# Designing a minibinder for an S4 domain protein

The target is an RNA-binding S4 domain-containing protein from Synechococcales. The site covers an exposed strand, an adjacent helical surface and several surrounding arginines.

Target sequence: MAVRFELRPVAELALPAPRPQRDLHTVEASQRLDAVASAGFGLSRNRMATLIREGAVRINWKVVTSPSRELAVGERVQLEGRGELRVEGVSETKRGCWRIHLIRS

Starting binder, 76 residues: HNVAVMIKIKKKESEEEFEEKIEKYIDIFLDKGFKSVVVIYDDEKGEAYVIGRKDIDDDEEFDIDNFEGFKVIYVN

Predicted starting complex, target first:
């Protein structure tokens, strides 16, 4: 059977046209900054952790360098050159994961 | 390498049925070992994209036979 498998860079992921704000959710094992922000900005978790440690990320306008910093409802995450995520909601799933509602701008 | 598996879900009858289908695919991705599942809503089209993300080591095998009909995308 032929394997339907395309290897593409993240930049080729076809998403709807850009908007002033984008409503998205992510389901993660934890509320860690690196996990949630990587999903929200569309980056790998390792690259996100690197950017955090390098000081490119702010939470509520203050630099945060700990990738394990847990996010809470109402917080805003800024990434230099990529924009902002606002945490609109956090809930625990029946599987013990976390569903995080984000607004990307 | 990161691997992303993406599906598109269209709302056909009700908001409850739409969200129930989204939840079901989230669970399918979690069952297949994805540790991160992103849902992107397109309210104007009544659609949602459900995207499973997984880090894969160079020599780790990924069972793609169970993902027929889905687009597999490497995520950097």
């Amino acid at each position: 059977m032929a394997v339907r498998f395309e290897l593409r860079p993240v930049a080729e992921l076809a998403l709807p046209a850009p908007r002033p704000q984008r409503d998205l959710h992510t389901v993660e094992a934890s509320q860690r900054l690196d996990a949630v922000a990587s999903a929200g900005f569309g980056l790998s978790r390792n690259r996100m952790a690197t950017l955090i440690r390098e000081g490119a990320v702010r939470i509520n306008w203050k630099v945060v360098t700990s990738p394990s910093r847990e996010l809470a409802v109402g917080e805003r995450v800024q990434l230099e050159g990529r924009g902002e995520l606002r945490v609109e909601g956090v809930s625990e799933t029946k599987r013990g994961c976390w569903r995080i509602h984000l607004i990307r701008s | 390498h990161n691997v992303a598996v993406m599906i598109k879900i269209k709302k056909k009858e009700s908001e409850e049925e739409f969200e129930e289908k989204i939840e079901k695919y989230i669970d399918i991705f979690l069952d297949k070992g994805f540790k991160s599942v992103v849902v992107i809503y397109d309210d104007e089209k009544g659609e949602a994209y459900v995207i499973g993300r997984k880090d894969i080591d160079d020599d780790e095998e990924f069972d793609i036979d169970n993902f027929e009909g889905f687009k597999v995308i490497y995520v950097n």

All structures and outcomes here are computed, with each change judged from a predicted complex rather than measured. Each design is made from the best so far, called the parent, and compared with it. Residues belong to the binder unless labelled as the target's.

## The binder's strands and tail

Q: Tyr41, on strand 2, pairs backbones with target Asp23, rests against target His25 and hydrogen-bonds to target Arg99. Ile64 has no lasting contact. Does Tyr41Ile+Ile64Val enhance predicted affinity?

A: No, it is greatly diminished. The binder shifts, neither new residue holds a contact, and Ile26 leaves target Val27. Losing the tyrosine's ring and hydroxyl may loosen this pose.

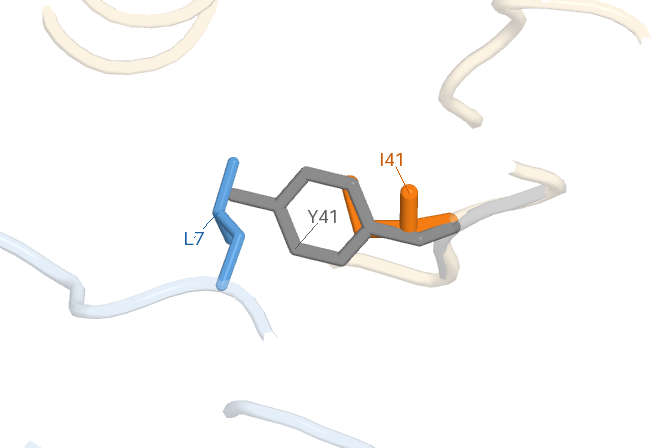
Tyr41Ile near target Leu7, old binder overlaid on the new pose, with the old side chain gray, the new orange and target residues blue. In every panel, a dashed line is a polar contact in that particular model; the text goes by what most predictions agree on, which may be fewer bonds.

Q: Loop residues Gly69 and Tyr74 make no steady contact. Does Gly69Phe+Tyr74His improve the modelled fit?

A: No, predicted binding worsens sharply, and no reliable pose emerges. Contacts do not explain this, though the loop may need glycine's backbone freedom.

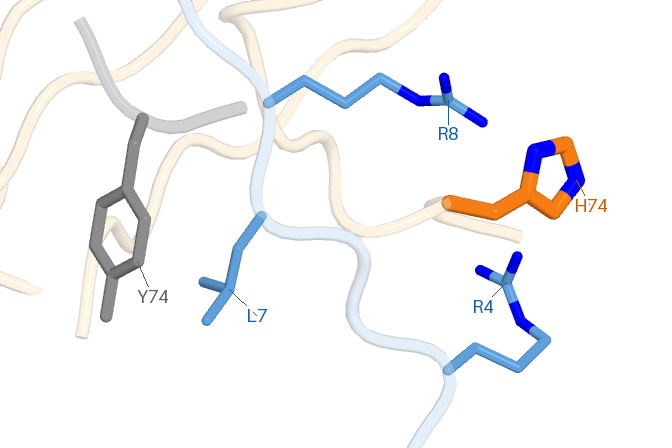
Tyr74His overlaid on the parent's pose, with target Arg4, Leu7 and Arg8.

Q: Lys35 grazes target Val27, Glu28 and Ala29, while Glu68 has no steady partner. Does Lys35Phe+Glu68Ser improve or worsen predicted binding?

A: It worsens it greatly. Phe35 brushes the same residues and Ser68 engages nothing, so the contacts leave the drop unexplained.

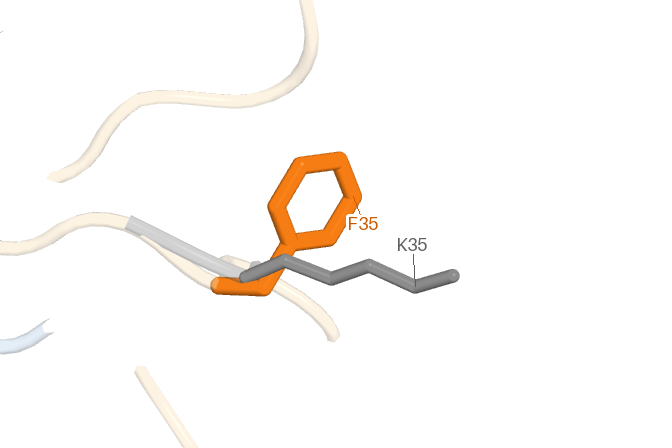
Lys35Phe, with no target residue near enough to draw.

Q: Arg53, on strand 3, forms a salt bridge with target Glu28, hydrogen-bonds to target Ser38 and the target Leu43 backbone, and lies against target Ala39. Asn76 skims target Leu43 and Ser44. Is Arg53Asn+Asn76Ser a predicted upgrade?

A: No, a major downgrade, with no dependable placement of the binder. Asparagine lacks arginine's reach and charge, making position 53 the likelier cause.

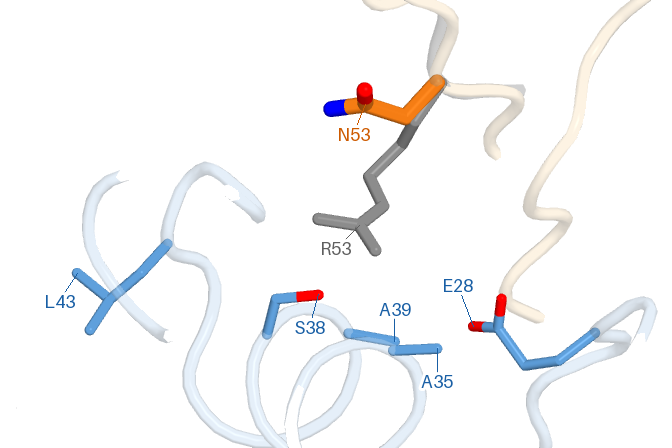
Arg53Asn with target Glu28, Ala35, Ser38, Ala39 and Leu43.

Q: Ser36 hydrogen-bonds to target Glu28, and Tyr74 has no stable contact. Does Ser36Lys+Tyr74Trp represent an improvement in computed binding?

A: No, a large regression, and the pose becomes uncertain. Lysine could in principle pair with the glutamate, but may be too long for serine's space. The bulky tryptophan could also contribute.

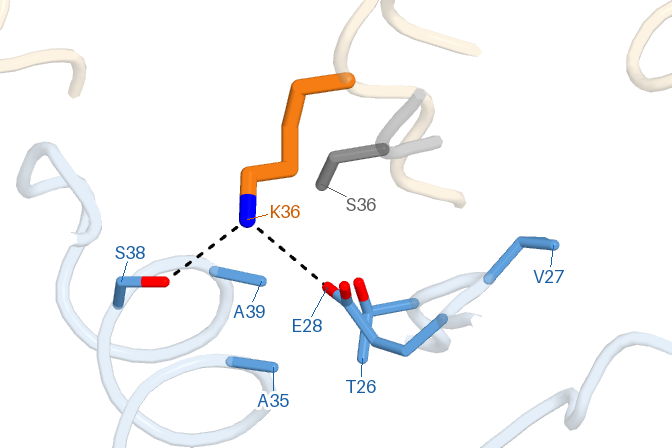
Ser36Lys with target Thr26, Val27, Glu28, Ala35, Ser38 and Ala39.

## The flanking loops and the end of strand 2

Q: Met6 packs against target Leu13, and Glu44 forms a salt bridge with target Arg19. Does Met6Arg+Glu44Asp enhance predicted affinity?

A: No, it is comparable, and the parent stays. Both contacts vanish as the binder shifts, suggesting that these outlying interactions contribute little.

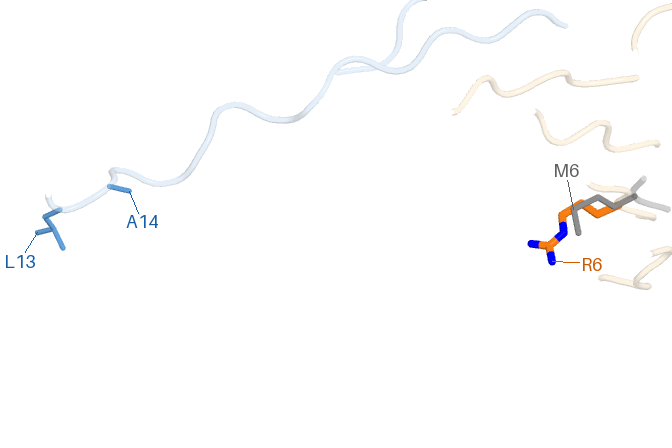
Met6Arg with target Leu13 and Ala14.

Q: Neither Ile64 nor Phe67 touches the target consistently. Does Ile64Val+Phe67Pro improve the modelled fit?

A: Yes, predicted binding improves, and this becomes the parent. In a shifted pose, Val64 nestles among target Arg22, Leu24, Phe41 and Arg104. Phe62 gains packing on target Ala39 and Tyr41 on target Asp23, while Val37 hydrogen-bonds to target Thr26. Ile26 releases target Val27, and Tyr41 loses its bond to target Arg99.

Pro67 makes no steady contact but may shape the loop so that valine reaches this partly hydrophobic patch. Valine was also in the first design, so it does not guarantee a gain.

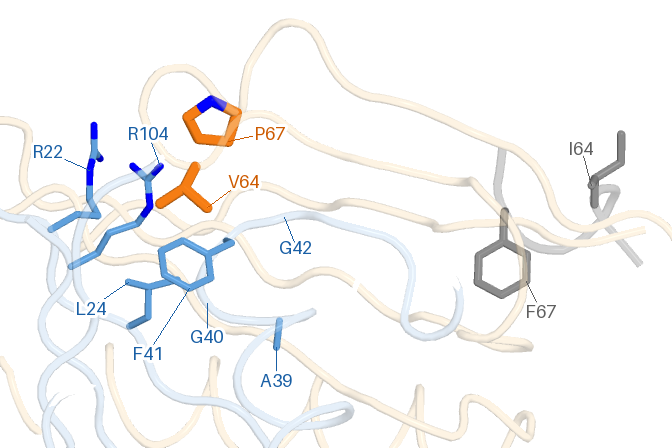
Ile64Val+Phe67Pro, old binder overlaid on the new pose, with target Arg22, Leu24, Phe41 and Arg104.

Q: Tyr41 now pairs backbones with target Asp23 and packs against it and target His25, while Val64 occupies its new patch. Does Tyr41Lys+Val64Ile improve or worsen predicted binding?

A: It worsens it. Lys41 only grazes target Asp23, Ile64 retains packing on target Leu24 alone, and Phe62 leaves target Ala39, although Asp65 gains a salt bridge with target Arg22. Lysine may fray the strand pairing, and isoleucine may be too large for the patch.

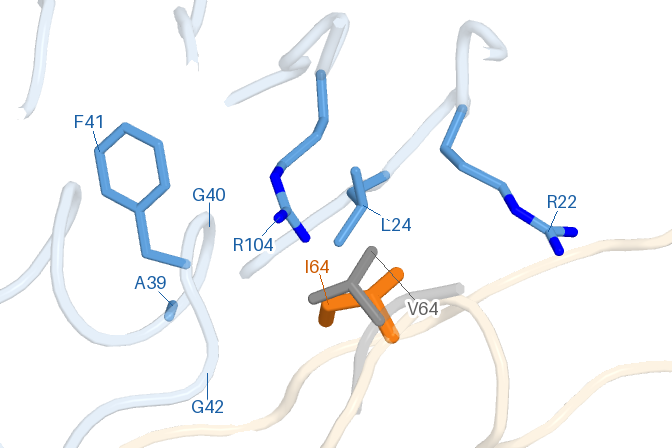
Val64Ile with target Arg22, Leu24, Phe41 and Arg104.

Q: Tyr41 has those same contacts in the parent, and Val72 has no steady ones. Is Tyr41Ile+Val72Pro a predicted upgrade?

A: Yes, an upgrade, and both mutations are carried forward. Ile41 keeps the backbone bond to target Asp23 without the ring's packing, Pro72 stays off the target, and Val64 loses target Arg104.

No new contact explains the gain, though isoleucine favors strands and proline may stiffen its loop. Both Ile41 and Val64 were in the first design, so their value appears to depend on the surrounding sequence, here including two prolines.

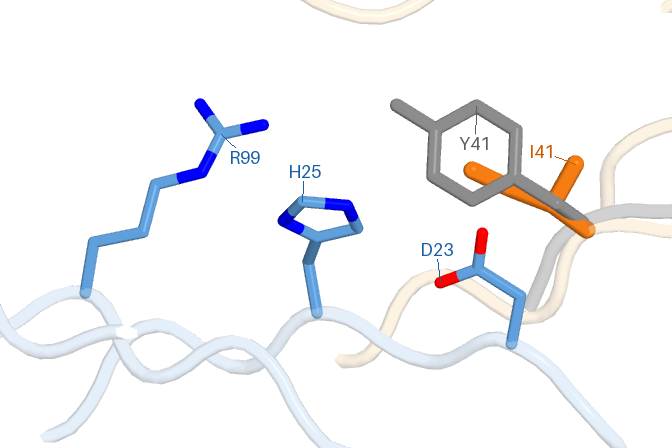
Tyr41Ile with target Asp23, His25 and Arg99.

## The paired strand and its charged neighbors

Q: Val5 has no steady contact, and Asp43 sits near the like-charged target Asp23. Does Val5Leu+Asp43Glu represent an improvement in computed binding?

A: No, it is neither better nor worse, so the parent stays. Leu5 remains off the target, and Glu43 presumably preserves the repulsion.

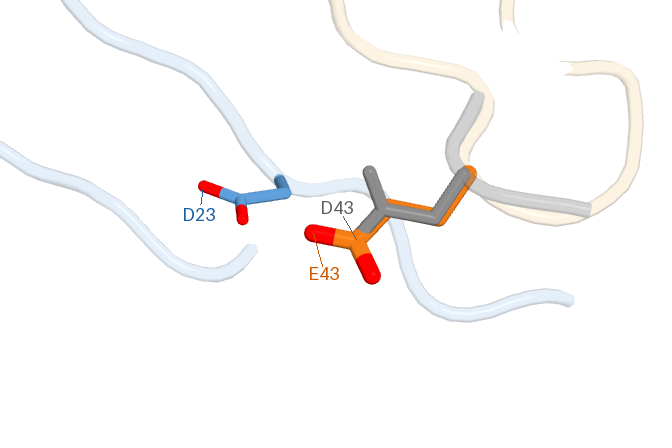
Asp43Glu with target Asp23.

Q: Val38 packs against target Ala39. Asp65 forms salt bridges with target Arg22 and Arg104, plus a backbone hydrogen bond with the former. Does Val38Phe+Asp65Asn enhance predicted affinity?

A: No, it falls steeply, and no convincing pose remains. A phenyl ring may crowd the target's helix, while neutral asparagine cannot form salt bridges. Either could be responsible.

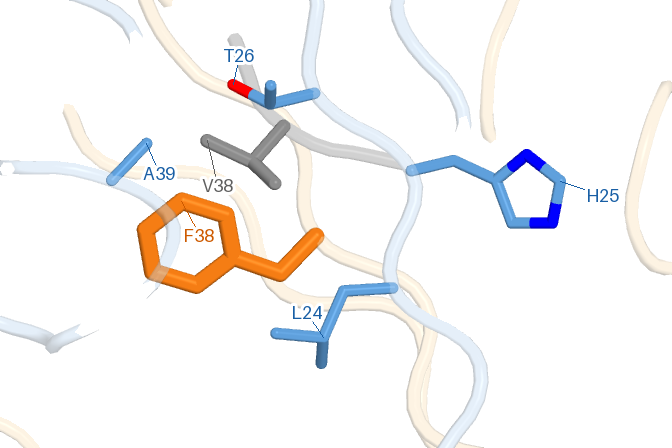
Val38Phe with target Leu24, His25, Thr26 and Ala39.

Q: Ile7 has no lasting contact, and Glu23, on helix 1, forms a salt bridge with target Arg99. Does Ile7Val+Glu23Asp improve the modelled fit?

A: No, predicted binding is about unchanged, and neither mutation is kept. The shorter acid still reaches the arginine, so charge seems to matter more than length here. Val7 stays off the target, and Arg53 adds a hydrogen bond to the target Ala35 backbone.

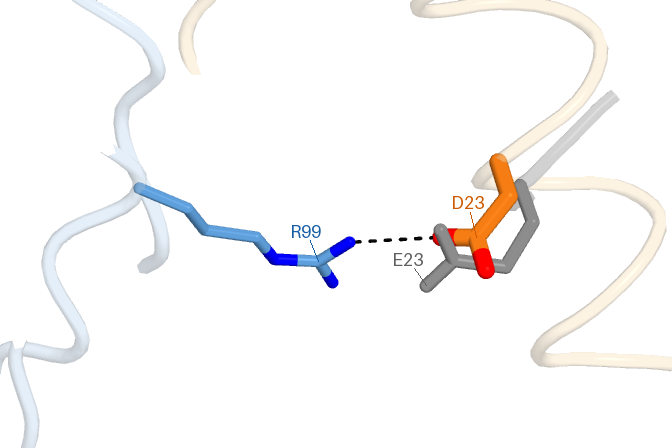
Glu23Asp with target Arg99.

Q: Glu23 pairs with target Arg99, and Ile41 with the backbone of target Asp23. Does Glu23Asp+Ile41Glu improve or worsen predicted binding?

A: It worsens it. Both interactions survive, but Asp42 loses its salt bridge with target Arg22. Since Glu23Asp was just tolerated, suspicion falls on Glu41, which favors strands less than isoleucine and adds negative charge near target Asp23.

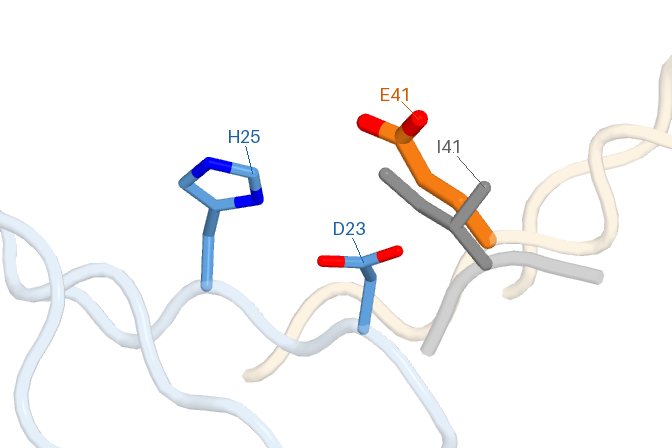
Ile41Glu with target Asp23 and His25.

## The target's helical surface and the binder's helix

Q: Lys35 grazes target Val27, Glu28 and Ala29. Glu61 packs against target Leu43 and Ser44, hydrogen-bonds to the latter's backbone and forms a salt bridge with target Arg47. Is Lys35Ala+Glu61Asn a predicted upgrade?

A: No, a severe downgrade. The binder moves, Ala35 still only brushes the target, and Asn61 holds no contact. The shorter, neutral side chain at 61 probably removes an anchor.

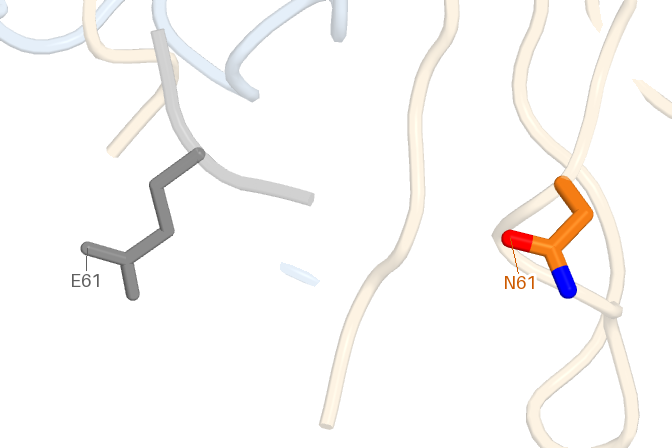
Glu61Asn, old binder overlaid on the new pose, with no target residue near enough to draw.

Q: Asp31 forms a salt bridge with target Arg95, and Val39 pairs backbones with target His25. Does Asp31Gln+Val39His represent an improvement in computed binding?

A: No, a large regression. Gln31 loses the arginine. His39 keeps the pairing and packs against target His25, but residues 41 to 43 come away from target Arg22 and Asp23. The larger ring may pry up the strand's end, compounding the lost charge.

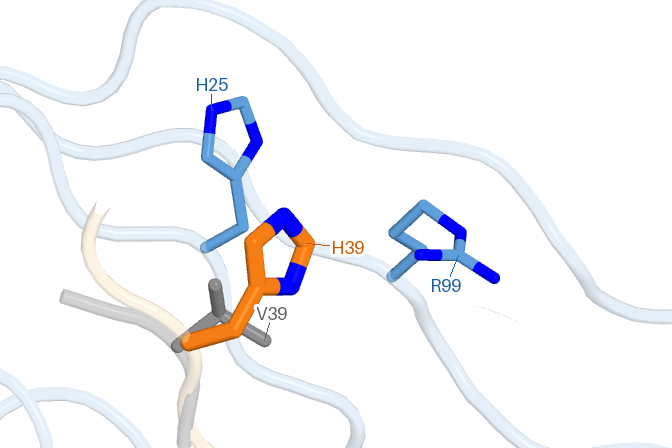
Val39His with target His25 and Arg99.

Q: Ile26 lightly touches target Val27 and Arg99, while Glu61 engages target Leu43, Ser44 and Arg47. Does Ile26Gln+Glu61Trp enhance predicted affinity?

A: No, it is diminished. In a shifted pose, Gln26 packs against target Val27 and hydrogen-bonds to target Arg99 and the target His25 backbone, and neighboring helix residues gain contacts. However, Trp61 merely skims target Ala39 and Gly42, Arg53 loses target Glu28 and Ala39, and Phe62 also leaves that alanine. These losses apparently outweigh the helix's gains.

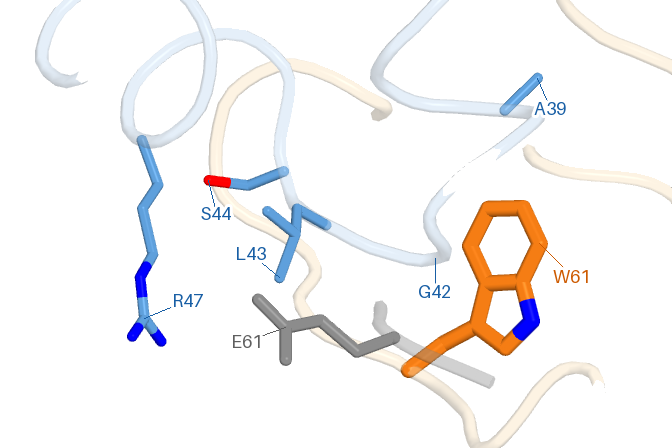
Glu61Trp with target Ala39, Gly42, Leu43, Ser44 and Arg47.

Q: Arg53 engages target Glu28, Ser38 and Ala39. Phe62 covers target Ala39 and Gly42 and pairs backbones with that glycine. Does Arg53Asp+Phe62Gln improve the modelled fit?

A: No, predicted binding worsens drastically, without a trustworthy pose. Aspartate would repel target Glu28, and polar glutamine is probably a poor substitute for a ring lying over small target residues.

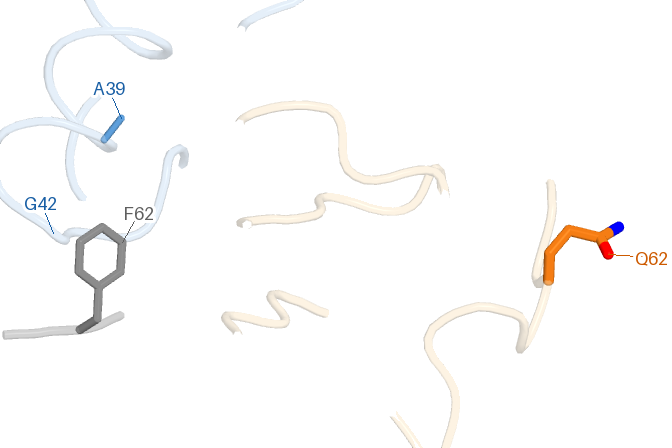
Phe62Gln overlaid on the parent's pose, with target Ala39 and Gly42.

Q: Arg53 and Glu61 form salt bridges with target Glu28 and Arg47 respectively. Does Arg53Pro+Glu61Asp improve or worsen predicted binding?

A: It worsens it greatly. Asp61 pairs with target Arg47 and Arg82, but Pro53 holds no contact. Asp42, Phe62 and Val64 each lose an interaction, while Ile26 and Ile41 gain packing. Proline seems the likelier cause, as it removes the charge and can disrupt a strand.

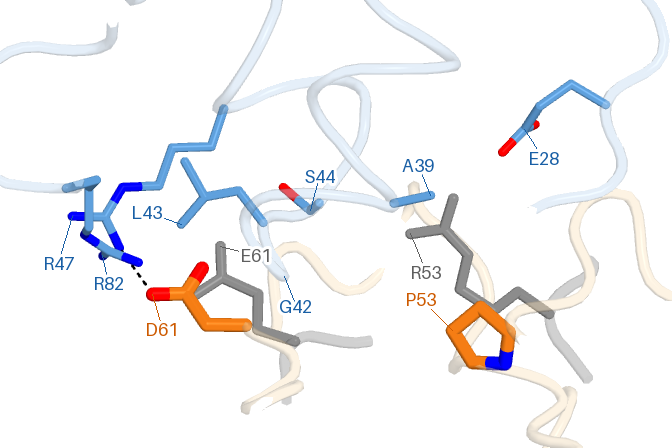
Arg53Pro+Glu61Asp with target Glu28, Ala39, Leu43, Arg47 and Arg82.

Q: Lys35 sits lightly on target Val27, Glu28 and Ala29. Asp57 packs against target Asn46 and shares a backbone hydrogen bond with it. Is Lys35Tyr+Asp57Asn a predicted upgrade?

A: No, more of a sidegrade, and the parent stays. Tyr35 remains peripheral and Asn57 only brushes target Asn46, a loss perhaps offset by Ile56 packing against target Arg45. A ring is tolerated at 35 here, so size alone is unlikely to explain the earlier Lys35Phe+Glu68Ser result.

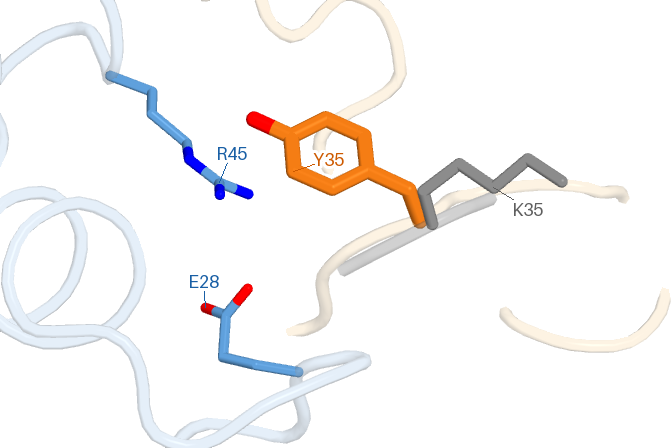
Lys35Tyr with target Glu28 and Arg45.

## What this target wants

The best design is the ninth, carrying Tyr41Ile+Ile64Val+Phe67Pro+Val72Pro. Its interface is modelled with confidence, and its predicted binding is far better than the starting binder's.

Final sequence: HNVAVMIKIKKKESEEEFEEKIEKYIDIFLDKGFKSVVVIIDDEKGEAYVIGRKDIDDDEEFDVDNPEGFKPIYVN

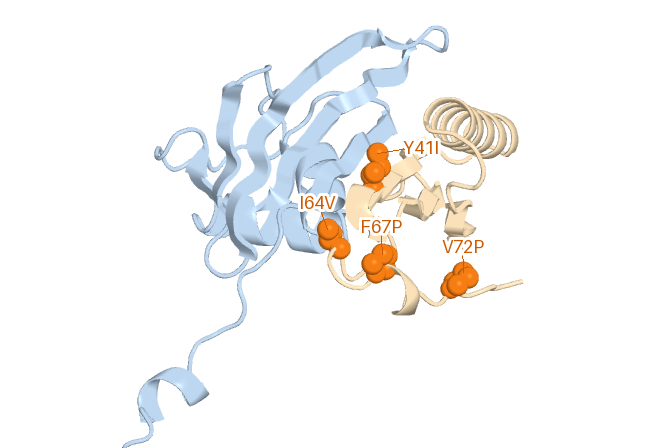
The final complex, target pale blue and binder pale orange, with side chains that differ from the start as orange spheres.

The predictions favor a strand whose residues 37, 39 and 41 pair backbones with target Val27, His25 and Asp23. Compact, branched hydrophobic side chains suit this strand, with a small serine at 36 facing target Glu28. In the loop, Phe62 covers target Ala39 and Gly42, and Val64 fits against target Arg22, Leu24 and Phe41. Prolines at 67 and 72 accompany the gains, perhaps by shaping the backbone.

Acids answer the target's arginines: Glu23 meets target Arg99, Asp27 and Asp31 target Arg95, Asp42 target Arg22, Asp55 target Arg45, Glu61 target Arg47, and Asp65 target Arg22 and Arg104. Arg53 supplies the opposite charge for target Glu28, and every design replacing it fares far worse in prediction.

The predictions argue against bulk at 36, 38 or 39, charge at 41, a polar residue at 62, and neutral residues at 31, 61 or 65. Because mutations came in pairs, each of these preferences remains an inference.